# Designing a minibinder for SH3 domain-binding glutamic acid-rich-like protein

The target is SH3 domain-binding glutamic acid-rich-like protein, from Euteleostomi.

Target sequence: MPIIPATWKAEIIKKKQQDVLGFLEANKIGFEEKDIAANEENRKWMRENVPENSRPATGYPLPPQIFNESQYRGDYDAFFEARENNAVYAFLGLTAPPGSKEAEAQAKQQA

Starting binder: PSSSSKFFNKNGIIIIGVPFDSKLFKELLKYFEKIPSTEKEMEKAFKKFKKDYKKKHGKLSPKEKNYYETAKIILLNA

Structure prediction before any mutation:
Amino acid sequence: MPIIPATWKAEIIKKKQQDVLGFLEANKIGFEEKDIAANEENRKWMRENVPENSRPATGYPLPPQIFNESQYRGDYDAFFEARENNAVYAFLGLTAPPGSKEAEAQAKQQA
Amino acid sequence: PSSSSKFFNKNGIIIIGVPFDSKLFKELLKYFEKIPSTEKEMEKAFKKFKKDYKKKHGKLSPKEKNYYETAKIILLNA
């Protein structure tokens, strides 16, 4: 039976974070990062502001976690699903740019 | 303090993350390269890593304590 190294968990989290940040940068969406390792306040803030029904089976929310101001938007899985459904701007609580795939998809749903 | 993109954050988007780029994180990840990702093995490794790191570098600073605890919580719950 192969042994899966514990460091692979960290690499997965890093890649998920980079995927979210890369999307935001590629679409020129401004953001602020809060590093939960930099101080206990950021770690406490994340734990207190992620809803219990959005937590993993372990009960502890894992980065990346995505907010619009104080409103929780979701984790990586929610972001990934929104991206696959052309609904990332809606997921972020933003208006999709006119002419974007997302704006066109939304118009089709309302027609 | 926060890290931000080069674009002004007019919409208030906040990304909670962990960059895994401090000296303690880098040494911890290196130490864990051969540690199985089971809870029992990882908890044992965290205790031994903390002891060895203190012996090599001295008492943990407040920032290092936060880095260590964050790594522990994240990796045990990931």

All structures and binding outcomes here are computed, and none is measured.

## Candidate 1

The starting binder receives three substitutions: Ser5 to Arg, Gly17 to Thr and Phe32 to Met. Loop residue Ser5 has no lasting target contact, strand residue Gly17 forms backbone hydrogen bonds with target Lys34 and Ile36, and Phe32, in the first helix, touches target Ala6.

The combination is predicted to stabilize the complex and becomes the current lead. Thr17 keeps the backbone pairing, meets target Gln17 and hydrogen-bonds to target Glu33. That added polar contact plausibly explains the gain, since Arg5 stays unengaged and Met32 still touches target Ala6.

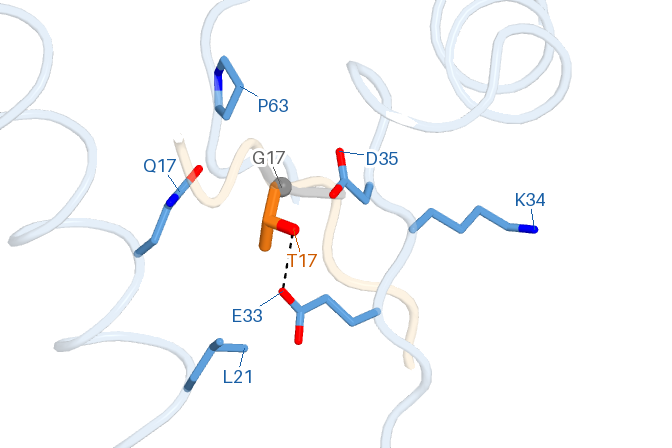
Gly17 to Thr near target Gln17, Glu33 and Lys34, with the old residue gray, the new one orange and the target blue. The close-ups each come from a single predicted structure, whose polar contacts are dashed; the description keeps to bonds found in a majority of the models.

## Candidate 2

Two strand positions change: Ile14 to Leu and Pro19 to Ser. Ile14 lies against target Lys34 and Trp45, and Pro19 against target Asp35.

The prediction is essentially unchanged, so the lead stays. The binder settles differently, with Leu14 facing target Leu24, Phe31 and Leu92, and the Ser19 backbone bonding to target Gln17. The new contacts may simply offset the old.

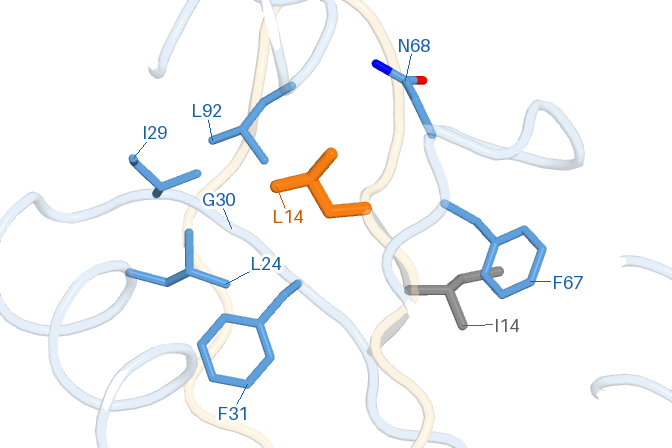
Ile14 to Leu near target Leu24, Phe31 and Leu92.

## Candidate 3

The substitutions are Phe20 to His, Ile35 to Leu and Ala78 to Met, all in loops. Phe20 rests on target Ala10, Ile13 and Lys14, Ile35 shares a backbone bond with target Ala6, and Ala78 contacts target Lys9.

The modelled interface deteriorates sharply, and the candidate is dropped. His20 gains a hydrogen bond to target Ala10, but its polar ring may suit this largely nonpolar patch poorly. Leu35 also loses steady contact, and Met78's added reach to target Ile12, Ile13 and Leu62 evidently does not compensate.

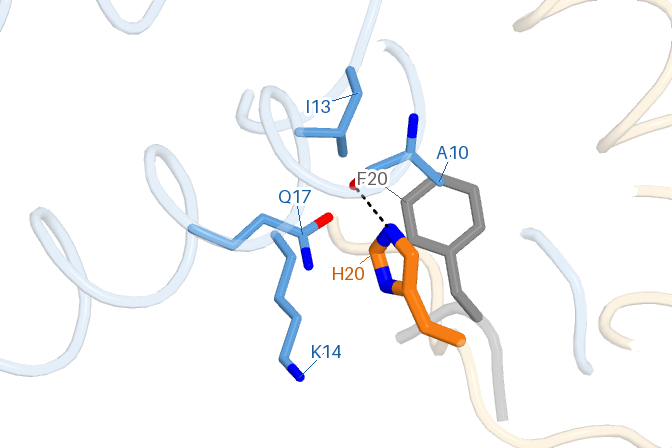
Phe20 to His near target Ala10, Ile13 and Lys14.

## Candidate 4

Three side chains shrink: Ile16 to Val, Ile74 to Val and Ala78 to Gly. Strand residue Ile16 sits among target Ile36, Trp45, Met46 and Phe67. Ile74, in the third helix, touches target Tyr60, Leu62 and Pro63, and Ala78 meets target Lys9.

This candidate comes out level in the prediction and is not kept. Val16 retains target Trp45, Met46 and Phe67, which may be sufficient, while Val74 and Gly78 only graze the surface.

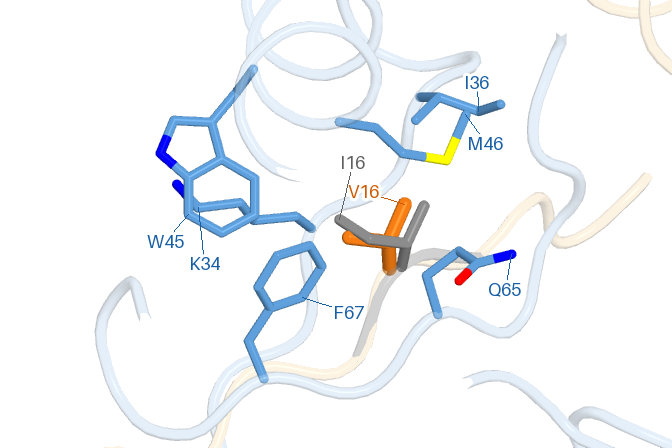
Ile16 to Val near target Trp45, Met46 and Phe67.

## Candidate 5

Here the changes are Ile13 to Val, Met32 to Phe and Thr70 to Val. Strand residue Ile13 touches target Phe31, Asn68 and Leu94, Met32 touches target Ala6, and helical Thr70 lies against target Ile36 and Ala37.

The set is expected to hurt and is discarded. Val13 trades target Asn68 for Leu92, while the other two keep their partners. These modest differences do not explain the decline.

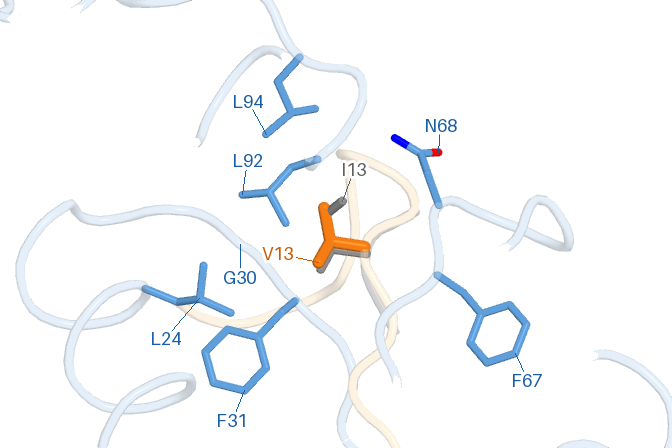
Ile13 to Val near target Phe31, Asn68, Leu92 and Leu94.

## Candidate 6

Met32 to Phe is now paired with Ala78 to Pro. Met32 touches target Ala6, and the terminal Ala78 bonds through its backbone to target Lys9.

The pair is predicted to destabilize the complex, leaving the lead in place. Pro78 moves to target Thr58, and binder Asn77 takes over the Lys9 bond. Phe32 features in both this decline and the previous one, suggesting that flexible methionine fits better, although neither candidate isolates it.

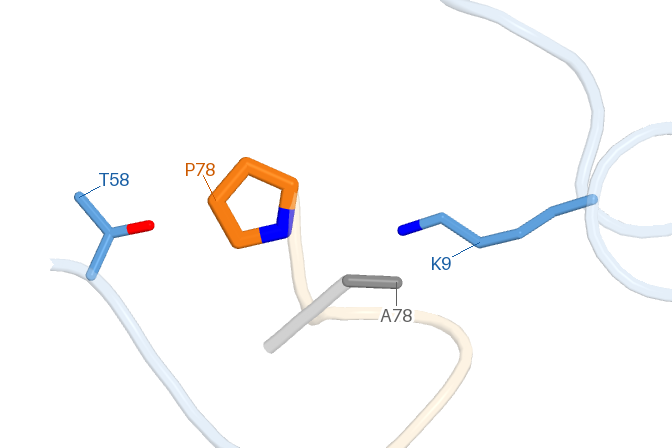
Ala78 to Pro near target Lys9 and Thr58, with the old binder overlaid on the new pose.

## Candidate 7

This candidate carries Gly12 to Arg, Met32 to His and Pro36 to Trp. Gly12, just before the strand, shares a backbone bond with target Glu69. Met32 touches target Ala6, and loop residue Pro36 touches target Ile3.

It comes out behind in the prediction and is set aside. Arg12 adds a salt bridge to target Glu69, but His32 and Trp36 exchange packing for backbone bonds, and binder Asn9 and Asn11 lose contacts. An exposed ion pair may be too little compensation.

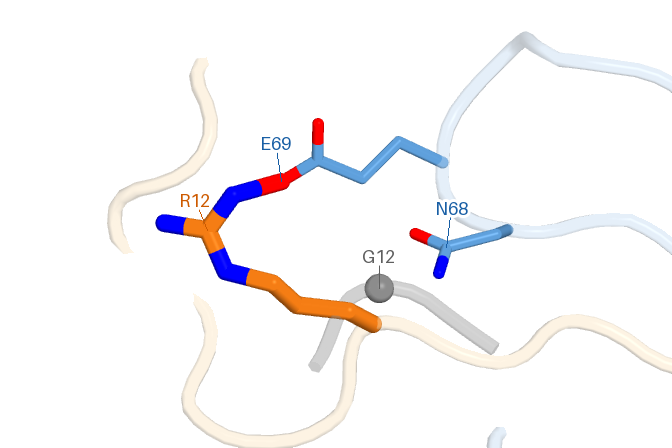
Gly12 to Arg near target Asn68 and Glu69.

## Candidate 8

Pro19 to Ile accompanies Ile35 to Leu and Ile74 to Ala. Pro19 touches target Asp35, Ile35 bonds to the backbone of target Ala6, and Ile74 rests on target Tyr60, Leu62 and Pro63.

The modelled interface deteriorates, so the lead stands. The binder repositions, bringing Ile19 against target Ile36 and Pro63. Leu35 again disengages and Ala74 makes only faint contact, so weaker support outside the strand may contribute.

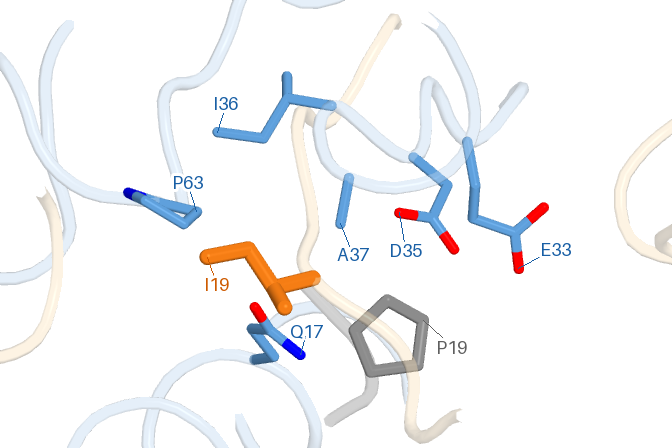
Pro19 to Ile near target Asp35, Ile36 and Pro63.

## Candidate 9

The strand receives Ile16 to Tyr and Pro19 to Lys. Ile16 occupies the pocket lined by target Ile36, Trp45, Met46 and Phe67, while Pro19 touches target Asp35.

These substitutions are expected to help, and the candidate becomes the current lead. Tyr16 extends to target Asn42, probably filling the pocket more completely. Lys19 forms a salt bridge with target Glu33 and a backbone hydrogen bond to target Asp35, plausibly using the amide hydrogen that proline lacks. Either substitution could be responsible.

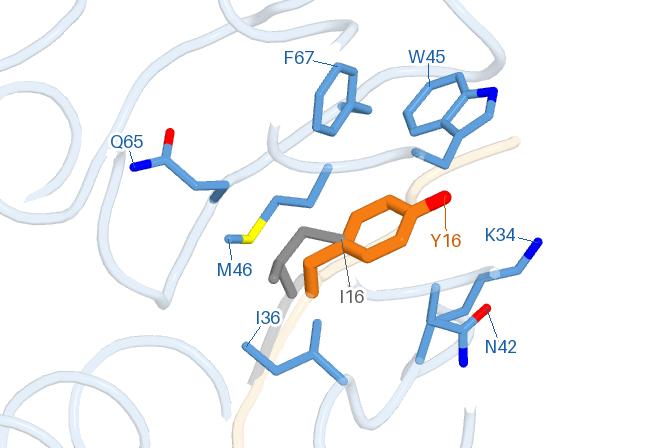
Ile16 to Tyr near target Asn42, Trp45, Met46 and Phe67.

## Candidate 10

Three strand residues change: Ile13 to Pro, Tyr16 to Met and Val18 to Pro. Ile13 touches target Phe31, Asn68, Leu92 and Leu94, Tyr16 fills the target's Trp45 pocket, and Val18 meets target Ile36 and Pro63.

The result falls behind the lead in the prediction and is dropped. Met16 keeps tyrosine's partners and both prolines stay in contact, but binder Gly12 loses its backbone bond to target Glu69. The prolines may strain the strand, or the pocket may prefer a ring.

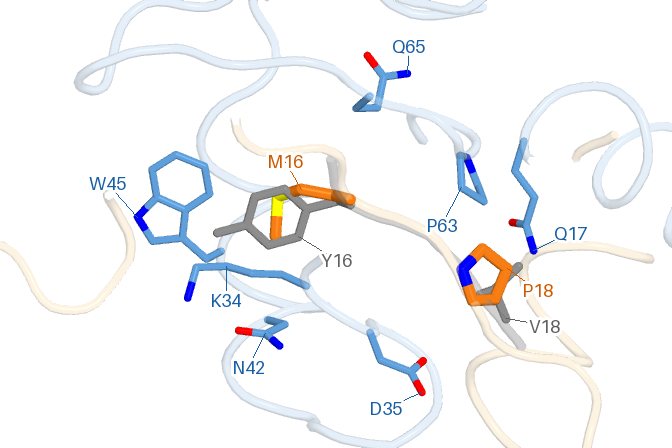
Tyr16 to Met and Val18 to Pro near target Gln17, Trp45 and Pro63.

## Candidate 11

The substitutions are Ile13 to Thr and Ser37 to Asp. Ile13 covers the target patch around Phe31 and Leu94, and loop residue Ser37 hydrogen-bonds to the backbone of target Ile4.

Predicted stability holds steady, and the lead is retained. Thr13 keeps target Phe31 and its backbone pairing but loses the leucines. Asp37 gains a salt bridge with target Lys9, perhaps balancing that loss.

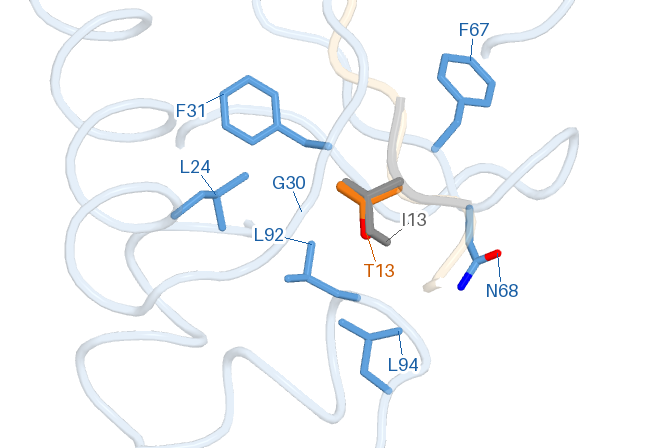
Ile13 to Thr near target Phe31, Leu92 and Leu94.

## Candidate 12

Next come Ile14 to Val, Lys19 to Glu and Leu29 to Phe. Ile14 touches target Lys34 and Glu69, Lys19 pairs with target Glu33, and Leu29, in the first helix, meets target Thr7 and Ala10.

The modelled interface is about as good as before, and nothing is carried forward. Val14 loses target Glu69, while Phe29 keeps leucine's partners. Glu19 puts a like charge near target Glu33 yet retains the backbone bond to target Asp35, suggesting that the salt bridge is dispensable.

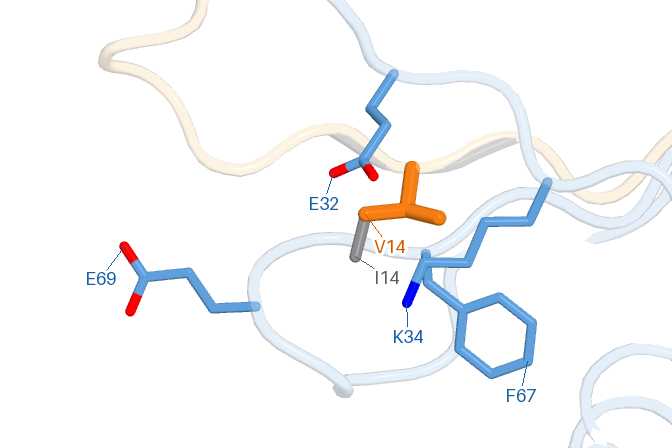
Ile14 to Val near target Lys34, Phe67 and Glu69.

## Candidate 13

Asn11 to Glu is combined with Tyr16 to Phe. Loop residue Asn11 touches target Leu94, and Tyr16 spans the pocket from target Asn42 to Phe67.

The pair is expected neither to help nor to hurt, so the lead stays. Both replacements preserve their contacts, implying that the pocket has little need for tyrosine's hydroxyl group.

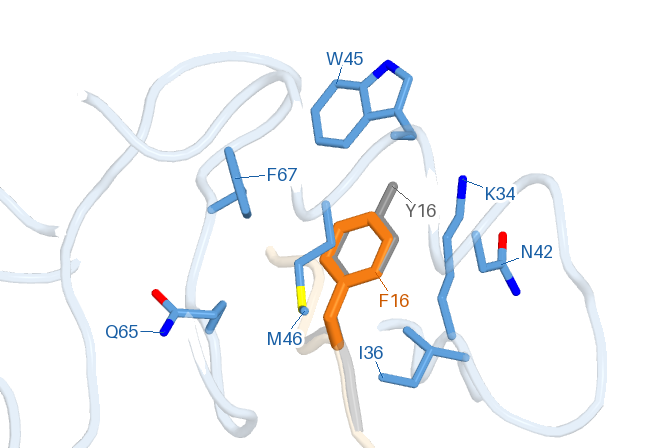
Tyr16 to Phe near target Asn42, Trp45 and Phe67.

## Candidate 14

The third helix receives Ile73 to Val and Leu75 to Phe. Ile73 touches target Arg43 and Tyr60, while Leu75 meets target Ala6 and bonds through its backbone to target Lys9.

The prediction shows a tie, and the lead is unchanged. Phe75 additionally reaches target Ala10, but binder Val73 and Thr70 both lose target Arg43. The effects may cancel.

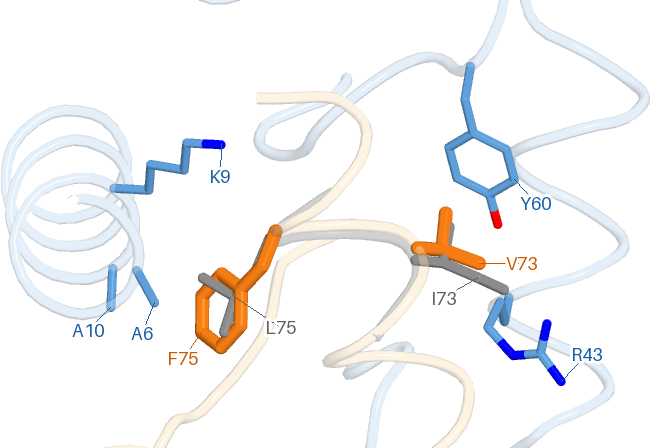
Leu75 to Phe and Ile73 to Val near target Ala6, Ala10, Arg43 and Tyr60.

## Candidate 15

Two helical positions change: Glu33 to Thr and Asn66 to Pro. Binder Glu33 only brushes target Thr7, whereas Asn66 hydrogen-bonds to target Arg43 and the backbone of target Ile36 and Ala37.

This combination is predicted to destabilize the complex and is not kept. Thr33 remains peripheral, and Pro66 just grazes target Ala37. Losing asparagine's hydrogen bonds is the likely cost, and proline may also disturb the helix.

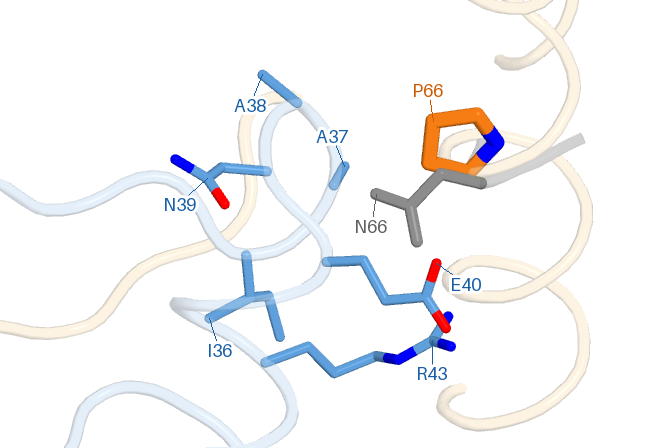
Asn66 to Pro near target Ile36, Ala37 and Arg43.

## Candidate 16

The substitutions are Tyr67 to Arg, Leu75 to Phe and Ala78 to Pro. Helical Tyr67 touches target Ala37, Leu75 meets target Ala6 and Lys9, and Ala78 also contacts target Lys9.

The modelled interface improves, making this the current lead. Arg67 keeps target Ala37, Phe75 spreads across target Ala6, Lys9 and Ala10, and Pro78 meets target Met1 and Thr58. Broader coverage near the target's N terminus may explain the gain. Phe75 and Pro78 each appeared earlier without improvement, so their combination or Arg67 may matter.

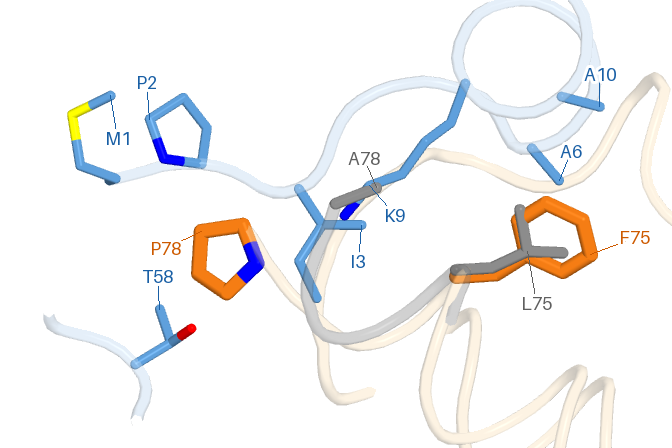
Leu75 to Phe and Ala78 to Pro near target Met1, Ala6, Lys9, Ala10 and Thr58.

## The final design

Candidate 16 is the best overall, combining its substitutions with those of candidates 1 and 9. It comes out far ahead of the starting binder in the prediction, with a confidently modelled interface.

Final binder: PSSSRKFFNKNGIIIYTVKFDSKLFKELLKYMEKIPSTEKEMEKAFKKFKKDYKKKHGKLSPKEKNRYETAKIIFLNP

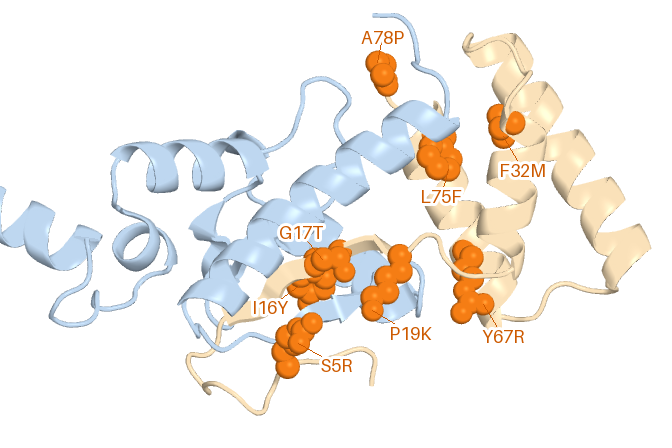
The final complex, with the target pale blue, the binder pale orange and side chains that differ from the start as orange spheres.

## What the target wants

The predictions favor a binder strand, residues 13 to 19, that pairs with the target's backbone around Glu32 to Ile36 and Gln65 to Phe67. Along it, they favor nonpolar Ile15 against target Leu21 and Leu24, an aromatic ring at 16 in the Trp45 pocket, and Thr17 bonding to target Glu33. Binder positions 14 and 19 appear more tolerant.

Outside the strand, the favored binder has Phe20, Met32 and Phe75 covering the target helix from Ala6 to Lys14, and Asn66 supplying hydrogen bonds around target Ala37 and Arg43.

The predictions argue against proline at binder positions 13, 18 and 66, histidine at 20, rings at 32 and leucine at 35. Because substitutions always arrive in groups, each of these preferences remains an inference.